User: Which surface of this target, a DUF1330 domain-containing protein from Pseudomonadota, does the nanobody cover?

Target: MILKLTQDLSRGFVPWKEMYFENIARLEAIGGKLIFAGSEANDDNKMMVIMEFDSKEALQAFGGDEELKAKRAAAGALLETTVITPMSDESFY

Starting nanobody: QVQLQESGGGLVQAGGSLRLSCAVSGSISSSHVMGWYRQAPGKQREFVASILSSGTLDYRDSVKGRFTISRDNAKNTVYLQMNSLKPEDTAVYYCNALEILKRSRLNYKVYWGQGTQVTVSS

Modelled complex:
């Protein structure tokens, strides 16, 4: 399953990026992986991620991981602004 | 090629202690994260503790104050000291290594050990 995640940041992209690298194995353990992450060239507080999950259960485990949510928030993610959009089965990368 | 081998698991009564070891063979980059994960039957594998190459530590909330992750770079070994064990700590414990090769064109490798059983009886 491929999804797009957009959200606003309070501390720019670098702190979020460091949090990601610290937690890659944790994401992989729940069946998720990052395909792409970046911020807008003209607004470092606006970011997008493309992620892949092994299953619907893996996505639900990601959404329910309160400790990981806390790490994202501590890195500056404004979780109330997070929008998750499923991508079509015709997606490629 | 990196290989991980856990040891130190076993059966212990509640309130007891165990020390898990993870021997790391092969070369790993200076940019890496070592960690412990656990999996109980019918449950997903969950994070327990991590230690960055910088020495920064992290723990799952339910094990803070009871478990300690540490590293001996001379022996290329990572440890998990588990104190005040509870029946809910019963699981197979896995050593994990994340080797970050490139950050901009993201390239990393994830390594898992075979696991060691920890059983805590009431």
């Amino acid at each position: 399953m491929i999804l797009k995640l957009t959200q606003d940041l309070s501390r720019g992209f670098v702190p979020w990026k460091e949090m990601y690298f610290e937690n890659i194995a944790r994401l992989e353990a729940i069946g998720g992986k990052l395909i792409f992450a970046g911020s807008e060239a003209n607004d470092d507080n606006k970011m997008m991620v493309i992620m892949e999950f092994d299953s619907k259960e893996a996505l639900q485990a990601f959404g329910g991981d309160e400790e990981l949510k806390a790490k994202r928030a501590a890195a500056g993610a404004l979780l109330e602004t997070t929008v998750i959009t499923p991508m079509s089965d015709e997606s490629f990368y | 090629q990196v290989q991980l081998q856990e040891s130190g698991g076993g059966l212990v009564q509640a309130g007891g202690s165990l020390r898990l070891s993870c021997a790391v063979s092969g070369s790993i980059s200076s940019s890496h994260v070592m960690g412990w994960y656990r999996q109980a039957p019918g449950k997903q594998r969950e994070f327990v503790a991590s230690i960055l190459s910088s020495g920064t530590l992290d723990y799952r909330d339910s094990v803070k104050g009871r478990f300690t992750i540490s590293r001996d770079n001379a022996k290329n070994t990572v440890y998990l000291q588990m104190n005040s064990l509870k029946p809910e700590d019963t699981a197979v414990y896995y050593c994990n290594a994340l080797e970050i090769l490139k950050r901009s064109r993201l390239n990393y490798k994830v390594y898992w050990g075979q696991g060691t059983q920890v059983t805590v009886s009431s």

Advisor: It covers a helical face running from target Glu18 to Ala29, with hydrophobic side chains among charged ones, and reaches target Glu67 and Lys71. The binder uses CDR2, CDR3 and framework residues, numbered sequentially along its chain. All structures and binding effects here are computed rather than measured, so they may be mistaken.

User: What do the binder replacements Leu52Met in CDR2 and Arg103Pro in CDR3 do?

Advisor: Together they are predicted to diminish binding. Met52 rests against target Glu22 as leucine does. Pro103 keeps arginine's contact with target Phe21 but loses its salt bridge to Glu18. Although binder Leu106 gains contact with target Leu34, the lost charge pair or a stiffened loop may cost more.

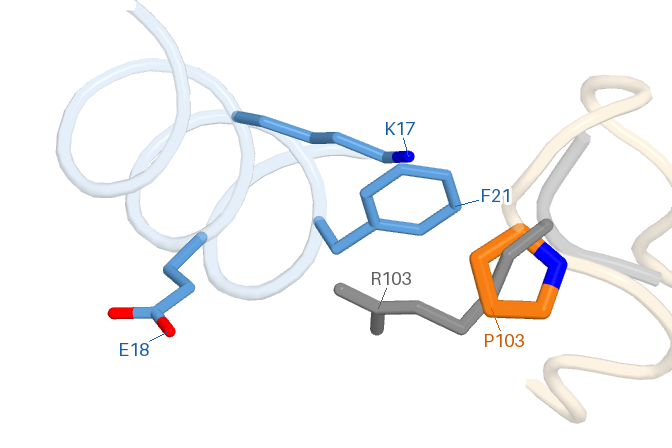
Arg103Pro near target Lys17, Glu18 and Phe21, with the old side chain gray, the new one orange and target residues blue. Here and below, any dashes link polar atoms that lie close in one sampled model; the discussion ignores those that don't recur across predictions.

User: How about Asp58Glu in CDR2 with Tyr108Arg in CDR3?

Advisor: Predicted affinity is far lower. In the starting design, Asp58 forms a salt bridge with target Lys71, while Tyr108 lies against target Ile24 and Glu28 and hydrogen-bonds to the latter. The variant has no reliable placement, so its contacts are unknown.

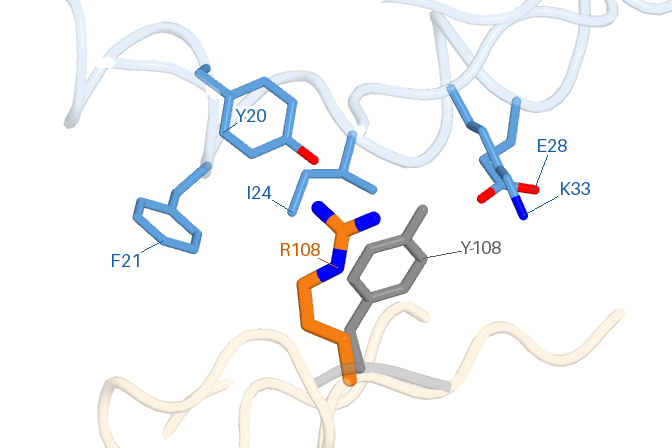
Tyr108Arg, laid onto the earlier design's pose, near target Tyr20, Ile24 and Glu28.

User: And Tyr108Lys alone?

Advisor: It is predicted to diminish binding sharply, again without a dependable pose. Lysine could in principle pair with target Glu28, but charge apparently cannot substitute for a ring that covers Ile24 and presents a hydroxyl.

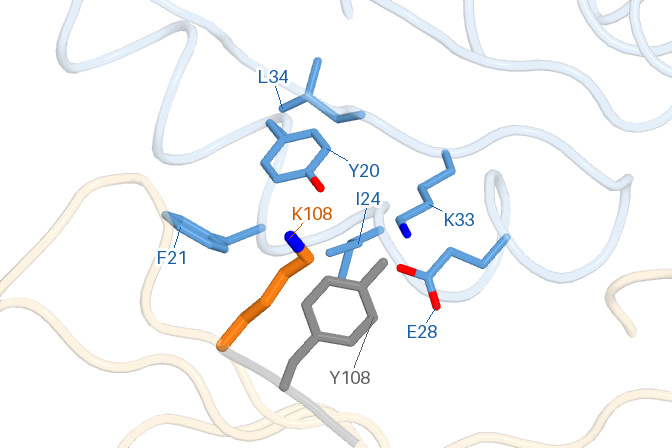
Tyr108Lys near target Tyr20, Ile24 and Glu28.

User: What happens with Val110Leu in CDR3?

Advisor: This replacement is predicted to boost binding and enters the working design. Valine only grazes target Glu28, whereas the longer leucine settles against both Ala25 and Glu28. That closer fit seems to outweigh binder Trp112 losing contact with target Ala29.

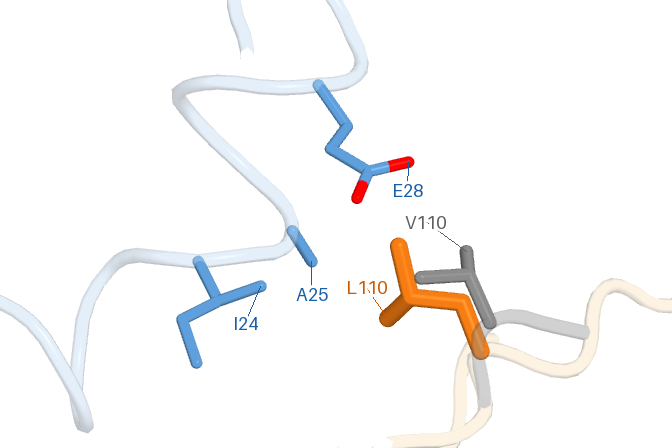
Val110Leu beside target Ile24, Ala25 and Glu28.

User: With Leu110 in place, what does Tyr108Ser do?

Advisor: Predicted affinity is much lower, and no trustworthy pose emerges. Serine keeps a hydroxyl but is probably too short to reach target Glu28 or cover Ile24 as tyrosine does.

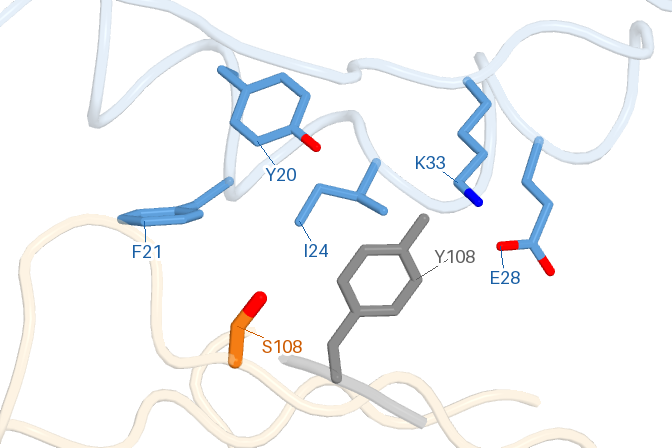
Tyr108Ser near target Phe21, Ile24 and Glu28.

User: What about Asn96Tyr and Tyr108Arg, both in CDR3?

Advisor: The pair is predicted to diminish binding severely. Asn96 only brushes target Ala25, and the variant's contacts cannot be read with confidence. Losing Tyr108 could suffice as an explanation, leaving the effect of Tyr96 unclear.

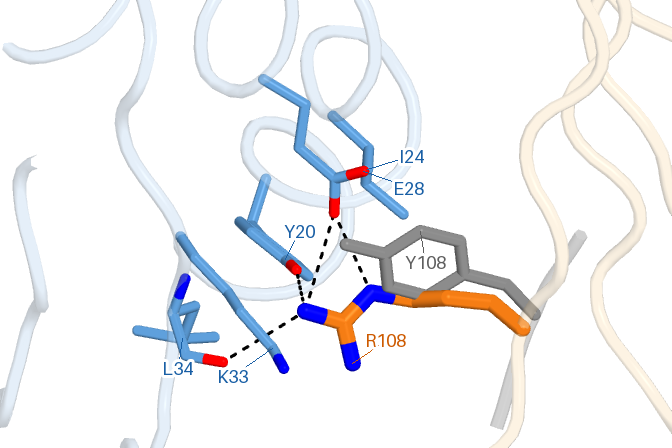
Tyr108Arg near target Ile24, Glu28 and Lys33.

User: How does Asp58Trp with Tyr108Met fare?

Advisor: Predicted affinity is far lower, with no settled pose. Tryptophan cannot form aspartate's salt bridge to target Lys71, and methionine lacks tyrosine's hydroxyl for target Glu28. Either loss could matter.

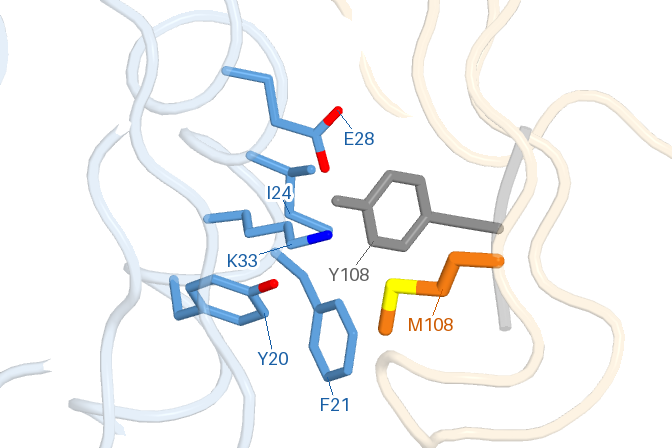
Tyr108Met near target Phe21, Ile24 and Glu28.

User: And Tyr108Lys, now alongside Leu110?

Advisor: Once more it is predicted to diminish binding greatly, and the placement is uncertain. Leu110 evidently cannot make up for tyrosine's hold on target Ile24 and Glu28.

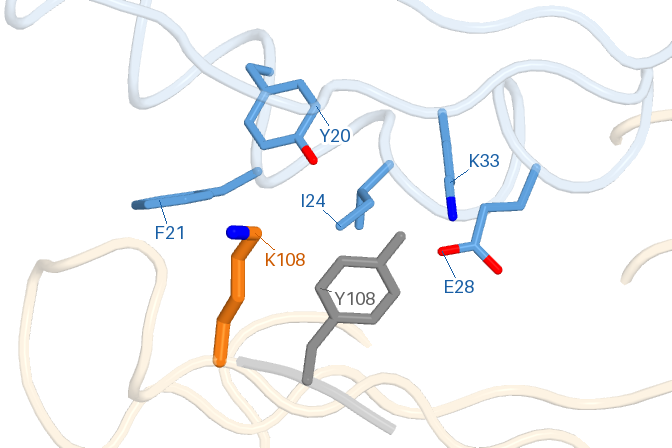
Tyr108Lys near target Ile24, Glu28 and Lys33.

User: What comes of Asp58Glu with Asn96Val?

Advisor: Predicted affinity ends up much lower. Yet Glu58 retains the salt bridge to target Lys71, and Val96 skims target Ala25 just as asparagine does. The contacts do not explain the drop.

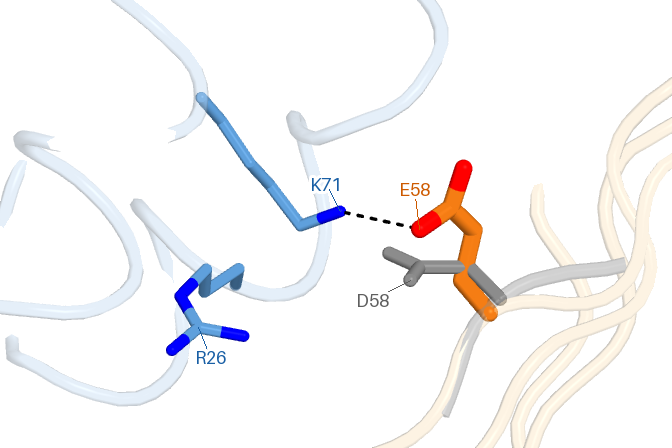
Asp58Glu beside target Arg26 and Lys71.

User: What about Arg103Trp with Leu110Glu?

Advisor: This round is predicted to diminish binding substantially. Trp103 touches target Glu18 and Phe21 and makes a backbone hydrogen bond with Lys17, but the salt bridge goes. Glu110 trades leucine's packing for a negative charge near target Glu28, a likely source of repulsion. Binder Tyr108 also stops packing against Glu28, while binder Leu106 gains target Leu34.

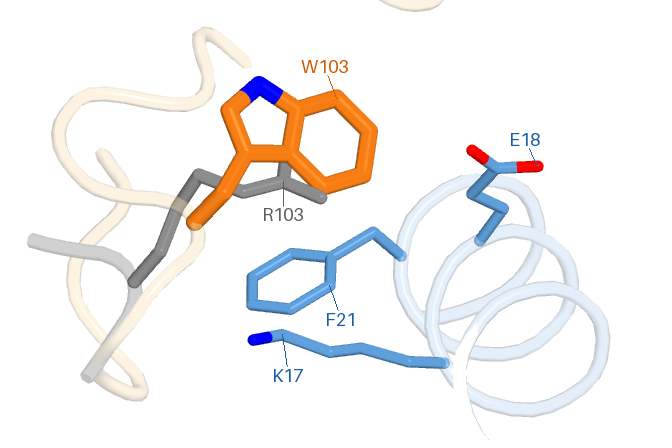
Arg103Trp beside target Lys17, Glu18 and Phe21.

User: And Met34Leu in CDR1 with Asn96Ser?

Advisor: Predicted affinity is higher, and both join the working design. Binder position 34 has no consistent target contact either way, and Ser96, like asparagine, hardly reaches target Ala25. Framework Arg45 and Trp112 gain contact with target Ala29, suggesting an indirect improvement in seating that cannot be assigned to either replacement.

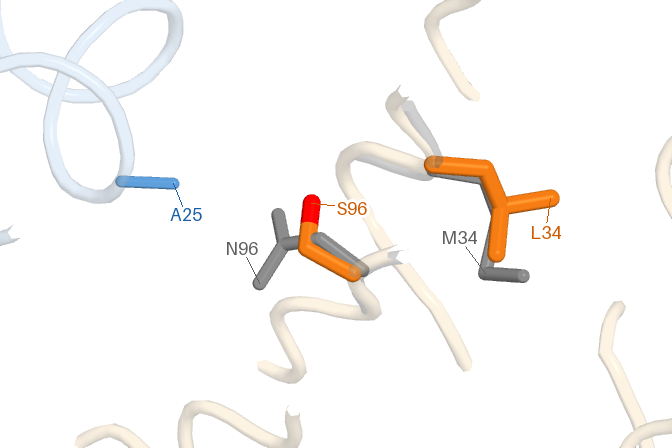
Asn96Ser and Met34Leu, with target Ala25.

User: What do Tyr59His in CDR2 and Arg103Tyr do?

Advisor: Predicted affinity is essentially unchanged, so the working design stays as it is. Either residue at 59 only grazes target Glu67. Tyr103 keeps contact with target Phe21 while giving up the Glu18 salt bridge, which suggests that this charge pair is dispensable.

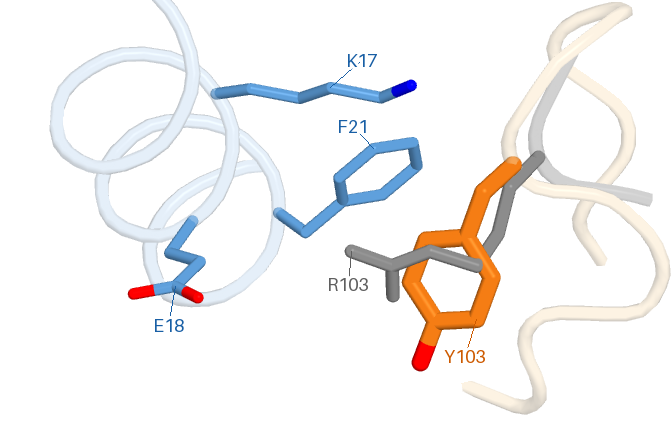
Arg103Tyr beside target Lys17, Glu18 and Phe21.

User: How does Leu110Tyr fare?

Advisor: It is predicted to diminish binding heavily. Tyrosine keeps leucine's contacts with target Ala25 and Glu28 and adds a hydrogen bond to the Ala25 backbone. However, framework Gln44 loses a hydrogen bond to the backbone of target Ile30, and framework Arg45 leaves target Ala29. The bulky ring may lever the framework away.

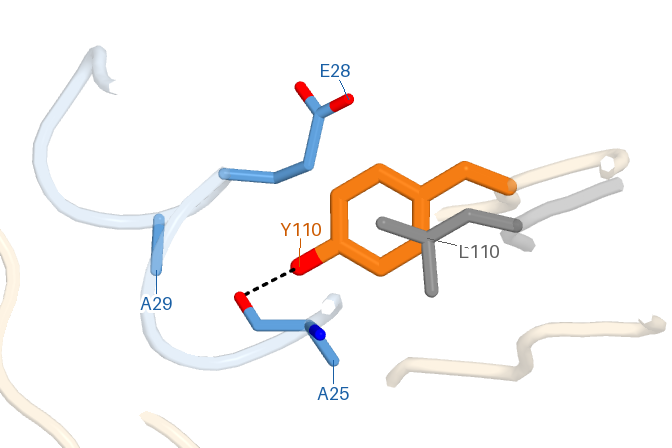
Leu110Tyr beside target Ala25, Glu28 and Ala29.

User: What about Ile100Phe with Leu106Tyr, both in CDR3?

Advisor: Far lower affinity is predicted. Phe100 still meets target Phe21, but Tyr106 loses leucine's contacts with target Tyr20 and Phe21. Binder Arg103 lets go of target Glu18 and Phe21, and binder Tyr108 loses its hydrogen bond to target Glu28. Two added rings may distort the loop.

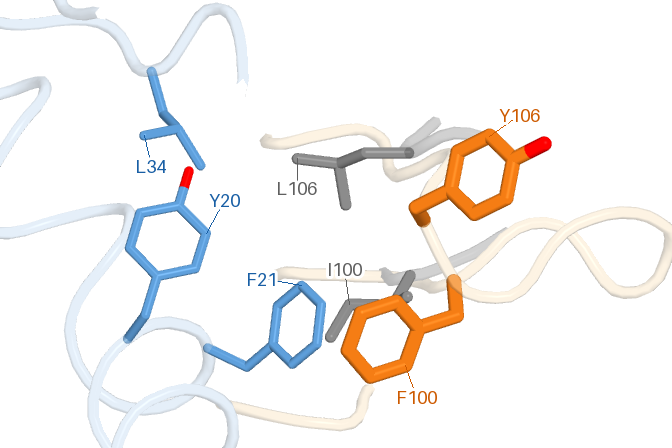
Leu106Tyr and Ile100Phe near target Tyr20, Phe21 and Leu34.

User: And Arg103Leu with Tyr108Arg?

Advisor: These are predicted to diminish binding drastically, leaving no credible pose. Leucine cannot form a salt bridge with target Glu18, but the earlier rounds make losing Tyr108 from target Ile24 and Glu28 the likelier cause.

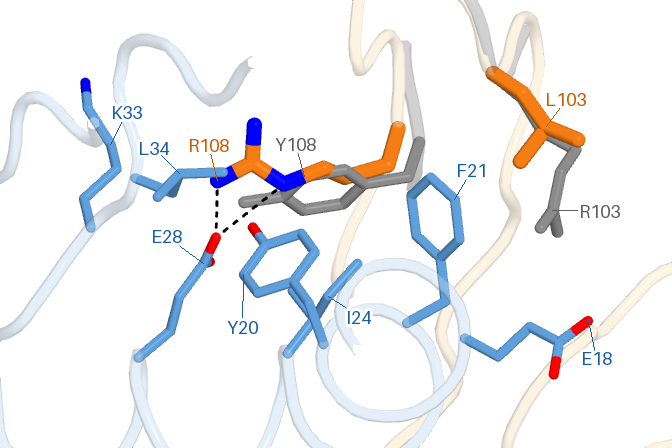
Tyr108Arg and Arg103Leu near target Glu18, Phe21, Ile24 and Glu28.

User: What happens when Leu52Met accompanies Leu110Tyr?

Advisor: Predicted affinity is again much lower. Met52 preserves contact with target Glu22, and Tyr110 hydrogen-bonds to the backbone of target Ala25 as before. Framework Gln44 again loses target Ile30, consistent with too much bulk at 110.

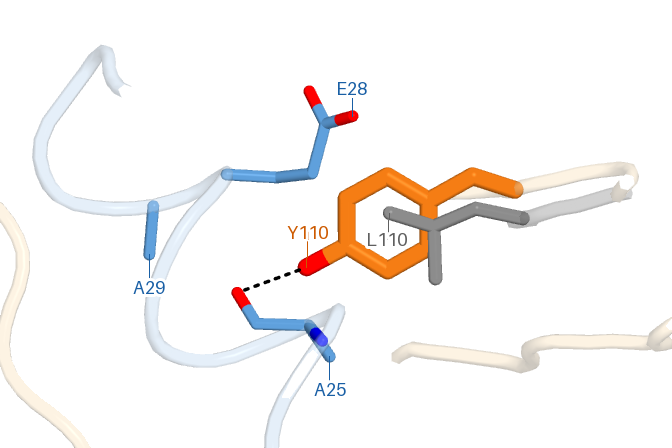
Leu110Tyr near target Ala25, Glu28 and Ala29.

User: What does Leu106Gly do?

Advisor: It is predicted to boost binding, so the working design takes it. Glycine gives up leucine's packing against target Tyr20 and Phe21, only brushing the latter, but binder Arg103 gains a backbone hydrogen bond with target Lys17. Glycine's flexibility may let the loop settle more favorably.

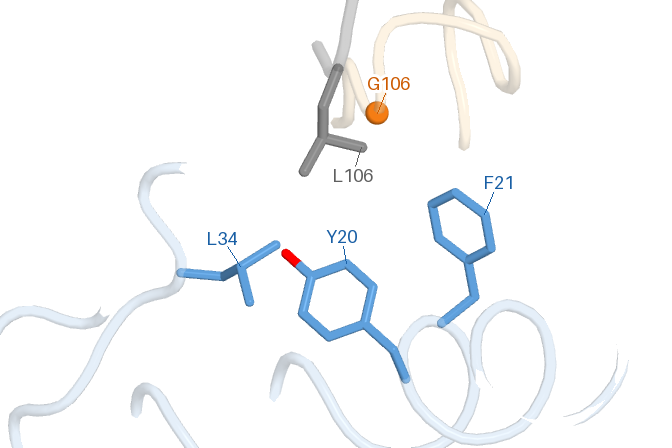
Leu106Gly near target Tyr20, Phe21 and Leu34.

User: And Lys102Asn in CDR3 with Arg103Tyr?

Advisor: Predicted affinity is higher, and both are kept. Position 102 makes no lasting target contact before or after. Tyr103 loses the salt bridge to target Glu18, retains the Lys17 backbone hydrogen bond and Phe21 contact, and adds packing against Lys17. Its earlier pairing was neutral, so Gly106 or Asn102 may contribute to the difference.

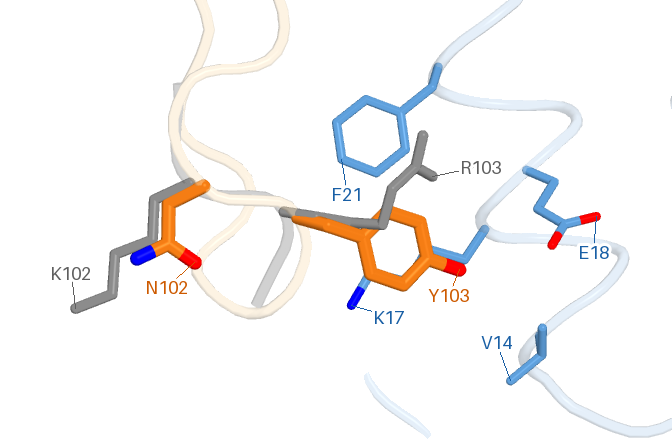
Arg103Tyr and Lys102Asn near target Val14, Lys17, Glu18 and Phe21.

User: Which design is best overall?

Advisor: The best carries Met34Leu, Asn96Ser, Lys102Asn, Arg103Tyr, Leu106Gly and Val110Leu. Its predicted affinity is far higher than the starting design's, and its interface is modelled with confidence.

Final nanobody: QVQLQESGGGLVQAGGSLRLSCAVSGSISSSHVLGWYRQAPGKQREFVASILSSGTLDYRDSVKGRFTISRDNAKNTVYLQMNSLKPEDTAVYYCSALEILNYSRGNYKLYWGQGTQVTVSS

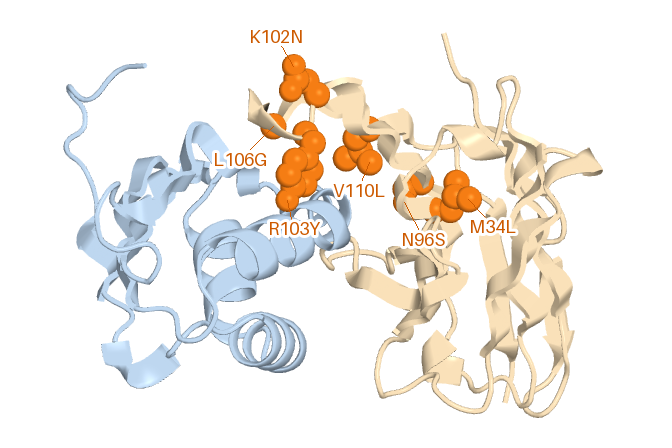
The final complex, with the target pale blue, the binder pale orange and side chains that differ from the start as orange spheres.

User: What does this target want from a binder?

Advisor: The predictions favor close, mostly uncharged packing along the helical face. Binder Tyr108 appears central, with a ring for target Ile24 and a hydroxyl for Glu28. Position 110 suits a medium hydrophobic side chain such as leucine. Binder Ile100 and Tyr103 cover target Phe21, with flexible glycine at 106 and small serine at 96 accompanying the gains.

Binder Asp58 supplies a negative charge for target Lys71, and binder Leu52 meets target Glu22. Framework Tyr37, Gln44, Arg45, Phe47 and Trp112 hold the target from Ala25 to Ile30, though none is varied here.

The predictions argue against replacing Tyr108 or putting tyrosine at 110. From paired replacements, they also caution against an acid at 110, proline at 103, rings at both 100 and 106, and changing Asp58. An extra hydrogen bond appears to be a poor trade when it unseats neighboring contacts.